Biochemist: The target is a PadR family transcriptional regulator from Bacillota: MSTSQMLKGILEGCLLAIISEGEIYGYEMSEKLAKYGFTMASEGSIYPLLIRMQKEGLITSVMKESPSGPKRKYYTLTEKGEEVT

The starting nanobody is: QLQLVETGGGLVKPGGSLRLSCVVSGFSLDFYIMAWVRQAPGKELEWVSSILALYGETYYEDSVKGRFTISTDNAKNTLYLQMSSLKPEDTAVYYCARGMGDDPTTVKGFAHWGQGTQVTVSS

Folding the sequences together gives this model.
């Protein structure tokens, strides 16, 4: 099992926990991962996980107006996602 | 530091094959959406294929399905595009690209790419 594969599961769990606390967009997620000690987490590196978790039906997204910036894609848990967190 | 270098292009006859390589440095392929995009003369950039190496998941533009295969070698930090049954309309500069968004099937989702490698399919 590679280092990437071990980190995959841990990062998936952390992202689900972060999303469970409230509606959030990608930049905020990467900031929270960094605060949890994942110094390798960058905005670009979370998207394979988000794509996969959305395909598995654990999260969903919607484009929203942002008070201080461009429209952003916000993520929330689905009912299935809530069951696993 | 971040670097993507494409190689393997060339001149090939219709029906022929080529394998493109993209060696990356400064990041791990596993944690990014990786793609091949191409630009034919006088045309806009066109997305060709993407891979989520962490999950082994691949995507292909309709016109290349069954002819092109995207893959990675994680130990070499290298992305590949195996091209078969090449057609004149496949003639383009091919770029290796790294994703910055959540859509693996559009050019807009890719922010970093290399210098490109020319593929010419001609009699």
């Amino acid at each position: 099992m590679s280092t990437s594969q071990m980190l995959k599961g841990i990062l998936e769990g952390c992202l689900l926990a972060i999303i469970s606390e409230g509606e959030i967009y990608g930049y905020e997620m990467s900031e929270k991962l960094a605060k949890y000690g994942f110094t390798m987490a960058s905005e670009g590196s979370i998207y394979p996980l988000l794509i996969r978790m959305q395909k598995e039906g654990l999260i969903t997204s919607v484009m929203k107006e942002s008070p201080s910036g461009p429209k952003r894609k916000y993520y929330t848990l689905t009912e299935k996602g809530e069951e696993v967190t | 530091q971040l670097q993507l270098v494409e190689t393997g292009g060339g001149l090939v006859k219709p029906g022929g094959s080529l394998r493109l390589s993209c060696v990356v440095s400064g990041f791990s392929l596993d944690f990014y959406i990786m793609a091949w995009v191409r630009q034919a003369p006088g045309k806009e950039l066109e997305w060709v294929s993407s891979i989520l190496a962490l999950y082994g998941e691949t995507y292909y533009e309709d016109s290349v399905k069954g002819r092109f295969t995207i893959s990675t070698d994680n130990a070499k930090n290298t992305l590949y595009l195996q091209m078969s049954s090449l057609k004149p309309e496949d003639t383009a500069v091919y770029y290796c690209a790294r994703g910055m968004g959540d859509d693996p099937t559009t050019v807009k989702g890719f922010a970093h790419w290399g210098q490109g490698t020319q593929v010419t399919v001609s009699s």

All structures and outcomes here are predictions, and none comes from measurement.

Numbering sequentially along each chain, would you expect F31L with M100G to loosen this binder's hold on the target?

Structural biologist: Yes, the predicted hold is far looser. In the starting binder, Phe31 in CDR1 rests against target Ser4 and Leu7, while Met100 in CDR3 only grazes target Gly44 and Tyr47. The variant cannot be placed reliably. Losing the aromatic ring or making CDR3 more flexible could be responsible. The starting design remains the current lead.

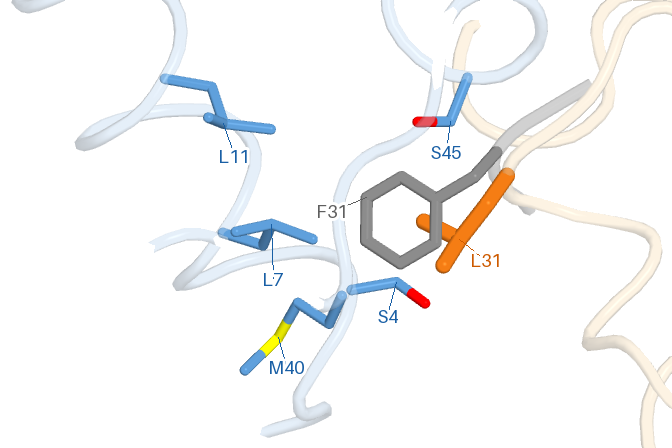
F31L is shown with the old side chain in gray, the new one in orange, and target residues including Ser4, Leu7 and Leu11 in blue. Only one of the repeated predictions is pictured each time, with dashes for its possible hydrogen bonds; the text counts only contacts that most of the models share.

Biochemist: Is the binder predicted to bind better with M100K and P104I?

Structural biologist: Yes, better, and both CDR3 mutations are kept. Lys100 only brushes target Tyr47, and Ile104 lies against target Ile51, as the proline did. Binder Asp102 now reaches Ile51 too. Replacing a rigid proline may let the loop settle against this helix, though either mutation could be behind the gain.

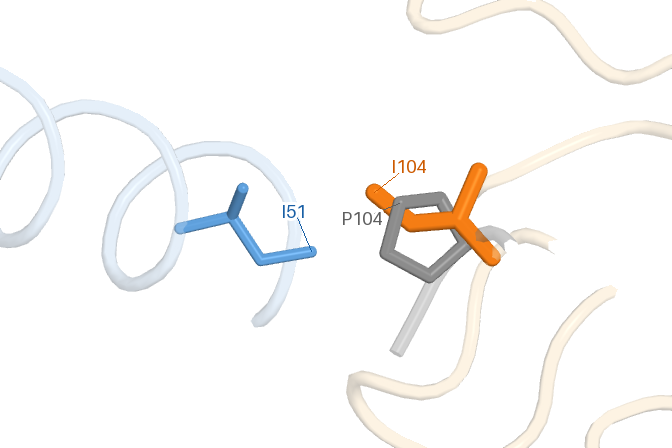
P104I is shown beside target Ile51.

Biochemist: Hypothetically, would D30E with G101D make binding worse or better?

Structural biologist: Better, as modelled, so both join the current lead. Glu30 in CDR1 keeps the hydrogen bond to target Ser4 but no longer packs against it. Asp101 in CDR3 leans on target Tyr47, which glycine hardly reached. Binder Ile33 also gains Tyr47, and binder Glu57 settles against target Arg52. These gains may outweigh binder Leu54 losing target Ser4 and Gln5, and binder Ile104 losing target Ile51.

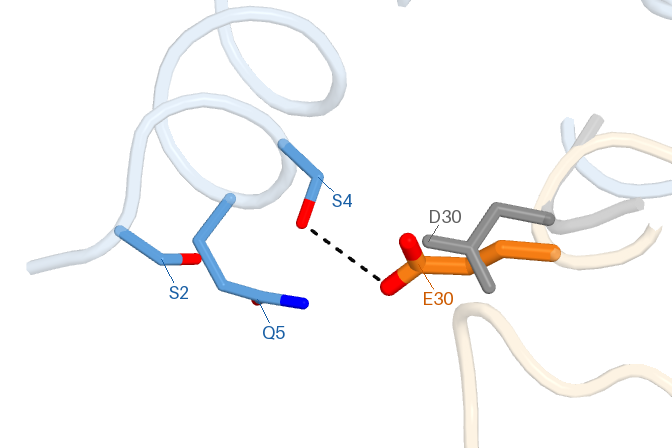
D30E is shown with target Ser2, Ser4 and Gln5.

Biochemist: How do E30S and L54I affect the computed thermodynamic favourability of binding?

Structural biologist: It goes down, and neither is kept. Ser30 loses the hydrogen bond to target Ser4, perhaps for lack of reach. In CDR2, Ile54 keeps target Lys8 and gains Ser4 and a backbone hydrogen bond to Gln5, but gives up leucine's hydrophobic contact with target Leu49. Binder Glu57 also shifts its packing from target Arg52 to Lys55. Either mutation could account for the decline.

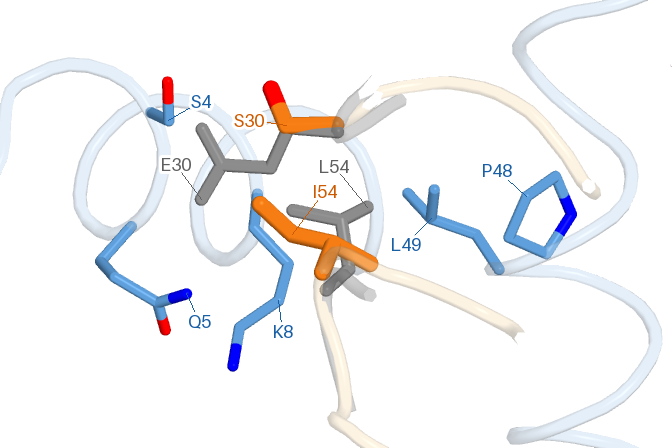
L54I and E30S are shown with target Ser4, Gln5, Lys8, Pro48 and Leu49.

Biochemist: Is it correct to say that the F31T, L54K variant outperforms the current lead in predicted binding?

Structural biologist: No, it underperforms by a wide margin and is dropped. Binder Phe31 covered target Ser4 and Leu7, and binder Leu54 met target Lys8 and Leu49. No dependable binding mode emerges for the variant. Threonine offers less nonpolar surface, and the new lysine would put a positive charge near Lys8, so both are plausible liabilities.

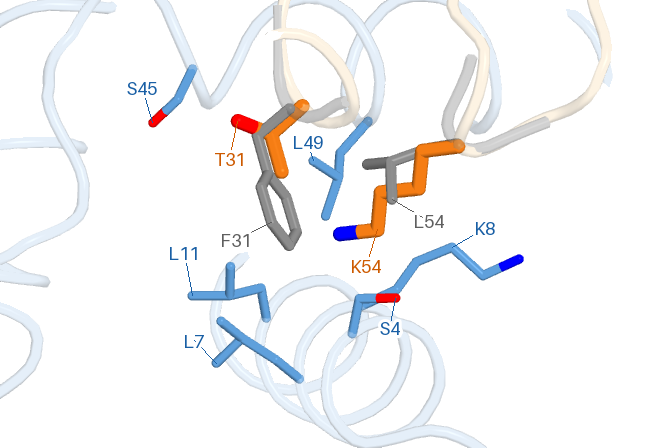
F31T and L54K are laid onto the earlier design's pose, near target Ser4, Leu7, Lys8 and Leu49.

Biochemist: Would you expect Y55N with D101I to loosen the hold?

Structural biologist: Yes, greatly, in the prediction, so the current lead stands. Tyr55 in CDR2 nestles among target Lys8, Glu12, Pro48, Leu49 and Arg52, and hydrogen-bonds to Glu12. Asparagine is probably too small to span that site. Binder Asp101 lay against target Tyr47, but the variant's placement is too uncertain to say what isoleucine does there.

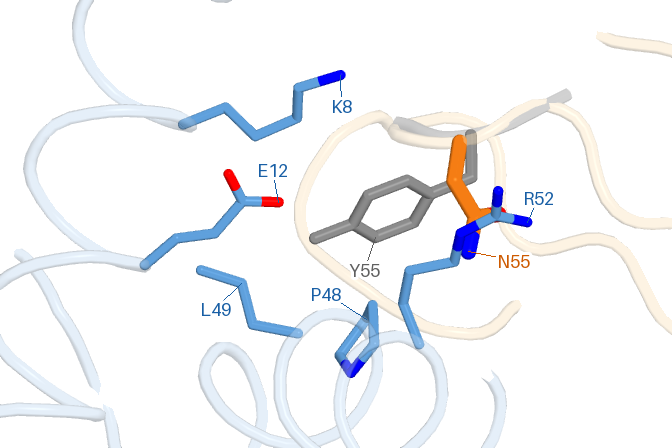
Y55N is laid onto the earlier design's pose, among target Lys8, Glu12, Pro48, Leu49 and Arg52.

Biochemist: Does the modelled binder bind better with F31V and Y55L?

Structural biologist: No, far worse, and both are discarded. No convincing complex forms. Both side chains stay hydrophobic, but Val31 has less reach toward target Ser4 and Leu7, and Leu55 cannot reproduce tyrosine's hydrogen bond to target Glu12. This suggests that size and shape matter here as well as hydrophobicity.

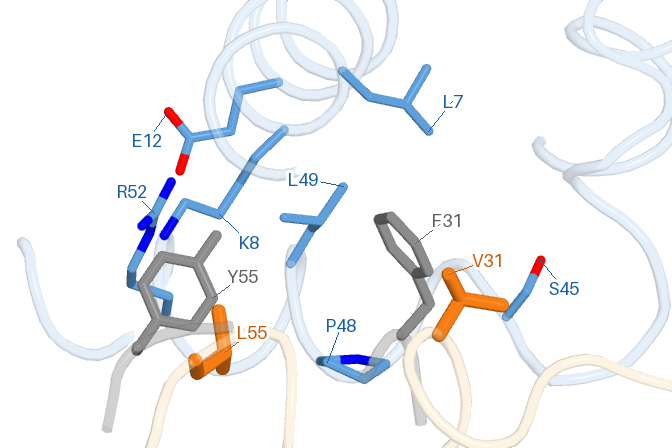
Y55L and F31V are shown with target residues including Leu7, Lys8, Glu12 and Arg52.

Biochemist: Would D101V with D102Q make predicted binding worse or better?

Structural biologist: Much worse, so neither carries forward. Binder Asp101 contacted target Tyr47. Binder Asp102 touched target Ile51 and reached the target's strands, forming a salt bridge with Lys73 and a hydrogen bond with Tyr75. The variant has no trustworthy placement. Neutral glutamine would forfeit the salt bridge, although the valine may also contribute.

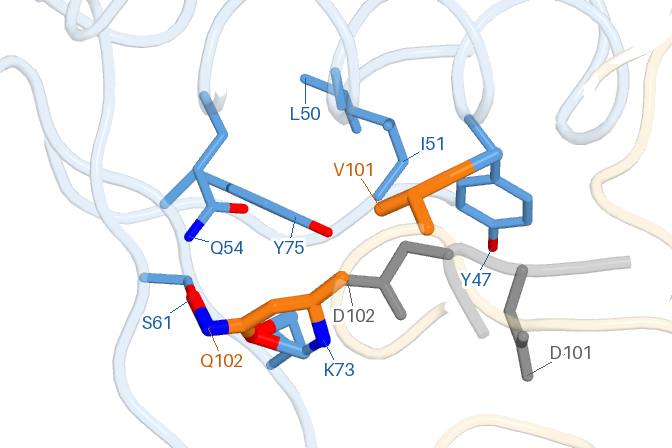
D102Q and D101V are shown with target residues including Tyr47, Ile51, Lys73 and Tyr75.

Biochemist: What happens to the computed favourability of binding with I33E and Y55W?

Structural biologist: It falls sharply, and the pair is rejected. Ile33 in CDR1 sat on a largely nonpolar patch of target Tyr47, Pro48 and Ile51, where burying glutamate's charge would probably be costly. Trp55 remains aromatic, but is bulkier and lacks the hydroxyl that tyrosine offered target Glu12. The new contacts cannot be established.

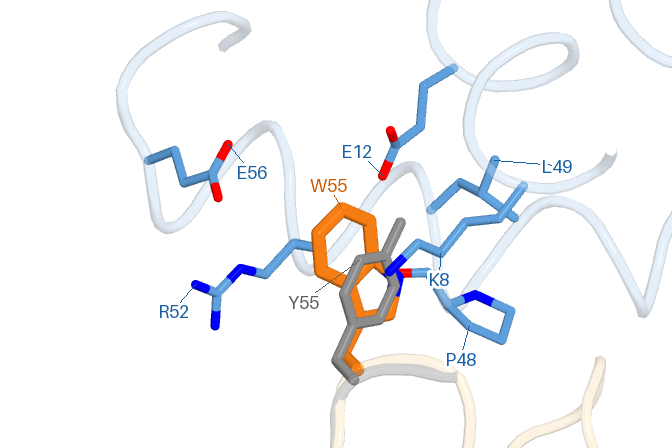
Y55W is laid onto the earlier design's pose, near target Lys8, Glu12, Pro48, Leu49 and Arg52.

Biochemist: Is it correct that the E30N, Y55V variant is predicted to outperform the current lead?

Structural biologist: No, it falls far short and is set aside. Asn30 preserves the hydrogen bond to target Ser4. Val55 still touches target Lys8 and Arg52, but loses Glu12, Pro48 and Leu49. Binder Phe31 also loses target Ser4, and binder Ile33 loses target Tyr47. The contacts point toward the missing tyrosine, though its effect is not isolated.

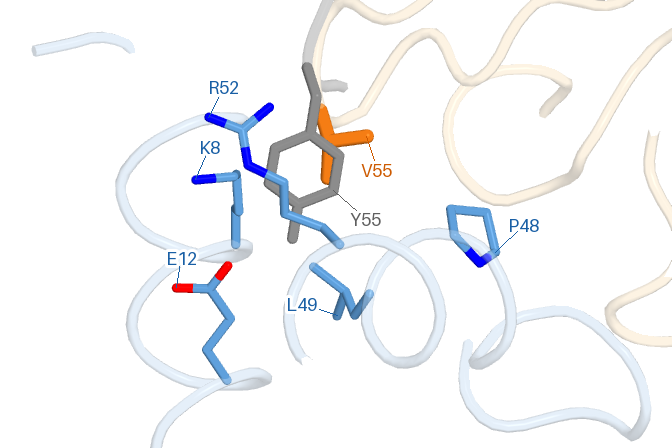
Y55V is shown with target Lys8, Glu12, Pro48, Leu49 and Arg52.

Biochemist: Would you expect I33W with E57D to weaken the binder's grip?

Structural biologist: Yes, the modelled grip is far weaker, and the current lead is unchanged. Binder Ile33 fitted against target Tyr47, Pro48 and Ile51, while Glu57 in CDR2 formed salt bridges with target Arg52 and Lys55. The variant finds no clear position. Tryptophan may crowd the patch, and the shorter aspartate may struggle to reach those positive charges.

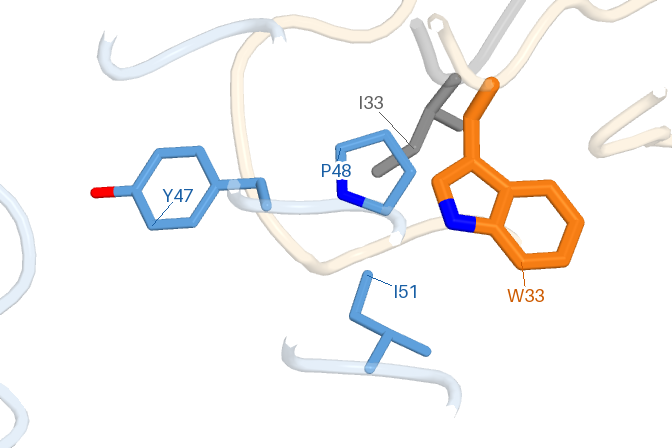
I33W is shown with target Tyr47, Pro48 and Ile51.

Biochemist: Is binding predicted to be better with Y32F and D102L?

Structural biologist: No, far worse, so both are left behind. Phe32 in CDR1 lacks the hydroxyl of Tyr32, which hydrogen-bonded to target Ser42 while lying over Gly44 and Ser45. Leu102 resembles aspartate in shape, but cannot make its polar bonds to target Lys73 and Tyr75. Without a reliable complex, the contacts cannot tell us which mutation matters.

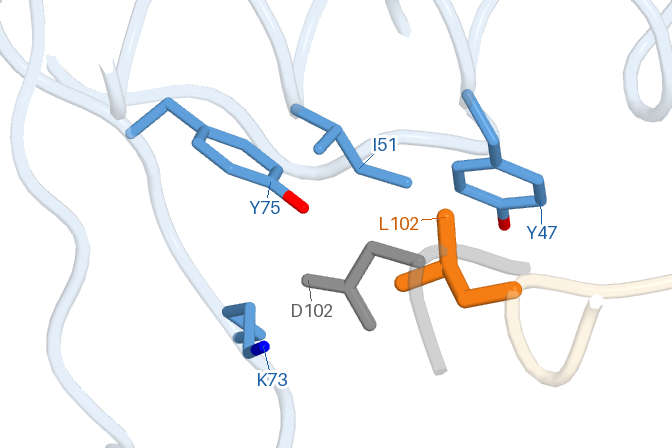
D102L is shown with target Tyr47, Ile51, Lys73 and Tyr75.

Biochemist: Hypothetically, would Y32N, F110Y and A111D together make binding worse or better?

Structural biologist: Better, by prediction, and all three enter the current lead. Asn32 keeps target Ser45 but gives up Gly44 and the Ser42 hydrogen bond, so that bond appears dispensable. Binder Phe31 gains target Leu11, perhaps because its smaller neighbour makes room, while binder Glu57 stops packing against target Arg52 but keeps the salt bridge. CDR3 positions 110 and 111 make no lasting target contact before or after, so the contacts do not explain any part they play.

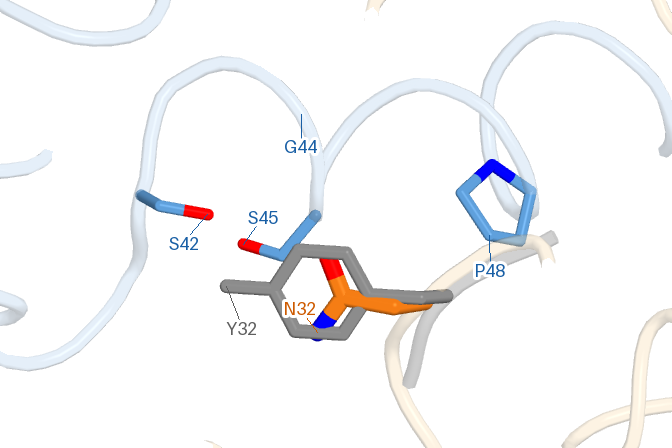
Y32N is shown with target Ser42, Gly44, Ser45 and Pro48.

Biochemist: How is the predicted favourability of binding affected by F31L with D102K?

Structural biologist: It drops steeply, and neither is retained. Binder Phe31 covered target Ser4, Leu7 and Leu11, a surface leucine may fill less well. Lys102 reverses the charge that paired with target Lys73, probably turning attraction into repulsion. Both explanations rest on the old contacts, since the variant's position is unresolved.

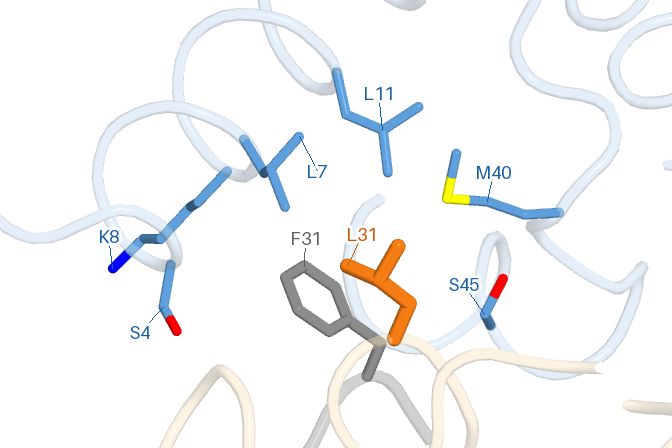
F31L is shown with target residues including Ser4, Leu7 and Leu11.

Biochemist: Is it fair to say that the K100L, D101G, D102P variant beats the current lead in modelled binding?

Structural biologist: No, it does far worse and is dropped. Binder Lys100 only skimmed target Gly44 and Tyr47, but Asp101 rested on Tyr47 and Asp102 paired with target Lys73. No credible arrangement is found. Besides removing both carboxylates, adjacent glycine and proline could reshape CDR3.

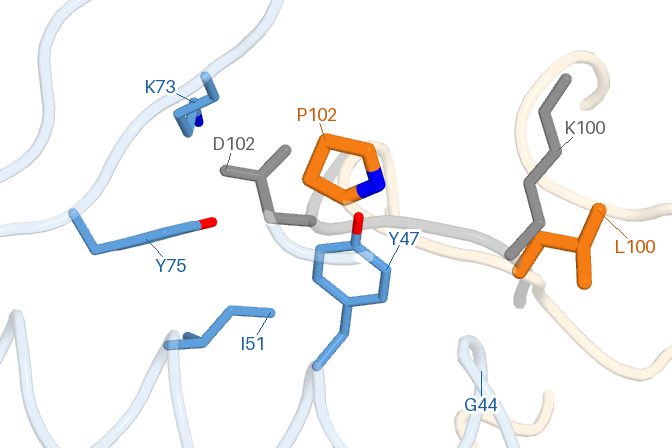
D102P and K100L are shown with target Gly44, Tyr47, Ile51, Lys73 and Tyr75.

Biochemist: Would you expect I33F, K100Y and D102W to loosen the hold?

Structural biologist: Yes, the predicted hold loosens greatly, and none is kept. Binder Ile33 touched target Pro48, Lys100 sat at the edge of the interface, and Asp102 met target Ile51 and Lys73. The variant cannot be positioned with confidence. The large rings may crowd the interface, and tryptophan cannot replace the salt bridge.

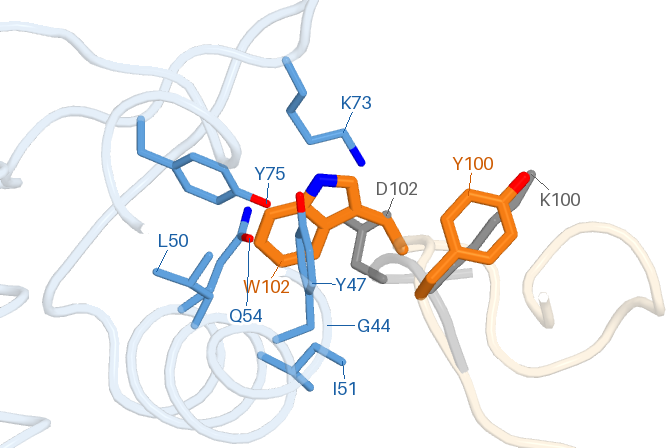
D102W and K100Y are laid onto the earlier design's pose, near target Gly44, Tyr47, Ile51 and Lys73.

Biochemist: Which design comes out best overall?

Structural biologist: The one carrying D30E, Y32N, M100K, G101D, P104I, F110Y and A111D. It is predicted to bind far better than the start, with moderate confidence in its interface. Its sequence is: QLQLVETGGGLVKPGGSLRLSCVVSGFSLEFNIMAWVRQAPGKELEWVSSILALYGETYYEDSVKGRFTISTDNAKNTLYLQMSSLKPEDTAVYYCARGKDDDITTVKGYDHWGQGTQVTVSS

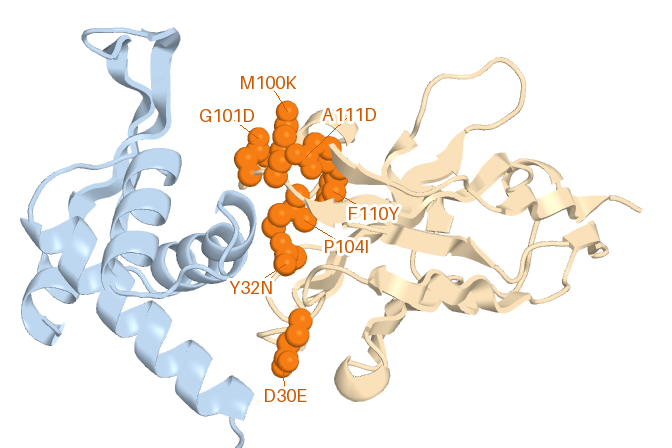
The whole final complex is shown with the target in pale blue, the binder in pale orange, and side chains that differ from the start as orange spheres.

Biochemist: What does this target want from a binder?

Structural biologist: The predictions favor well-fitted aromatic and aliphatic side chains on its helices. Binder Phe31 covers target Leu7 and Leu11, and binder Tyr55 fills the site around target Lys8, Pro48 and Leu49 while hydrogen-bonding to Glu12. Binder Ile33, Leu52, Leu54 and Ile104 together cover target Pro48, Leu49 and Ile51.

Around that core, they favor acidic binder residues: Glu57 for target Arg52 and Lys55, Asp102 for target Lys73, Asp101 against target Tyr47, and Glu30 as a hydrogen-bond partner for target Ser4. Binder positions 32, 100 and 104 leave some room for change.

They disfavor replacing Phe31, Tyr55 or Asp102, adding charge or bulk at position 33, and placing lysine opposite the target's lysines. Every variant doing so fares far worse, but the mutations always come in combination, so each position's role remains an inference.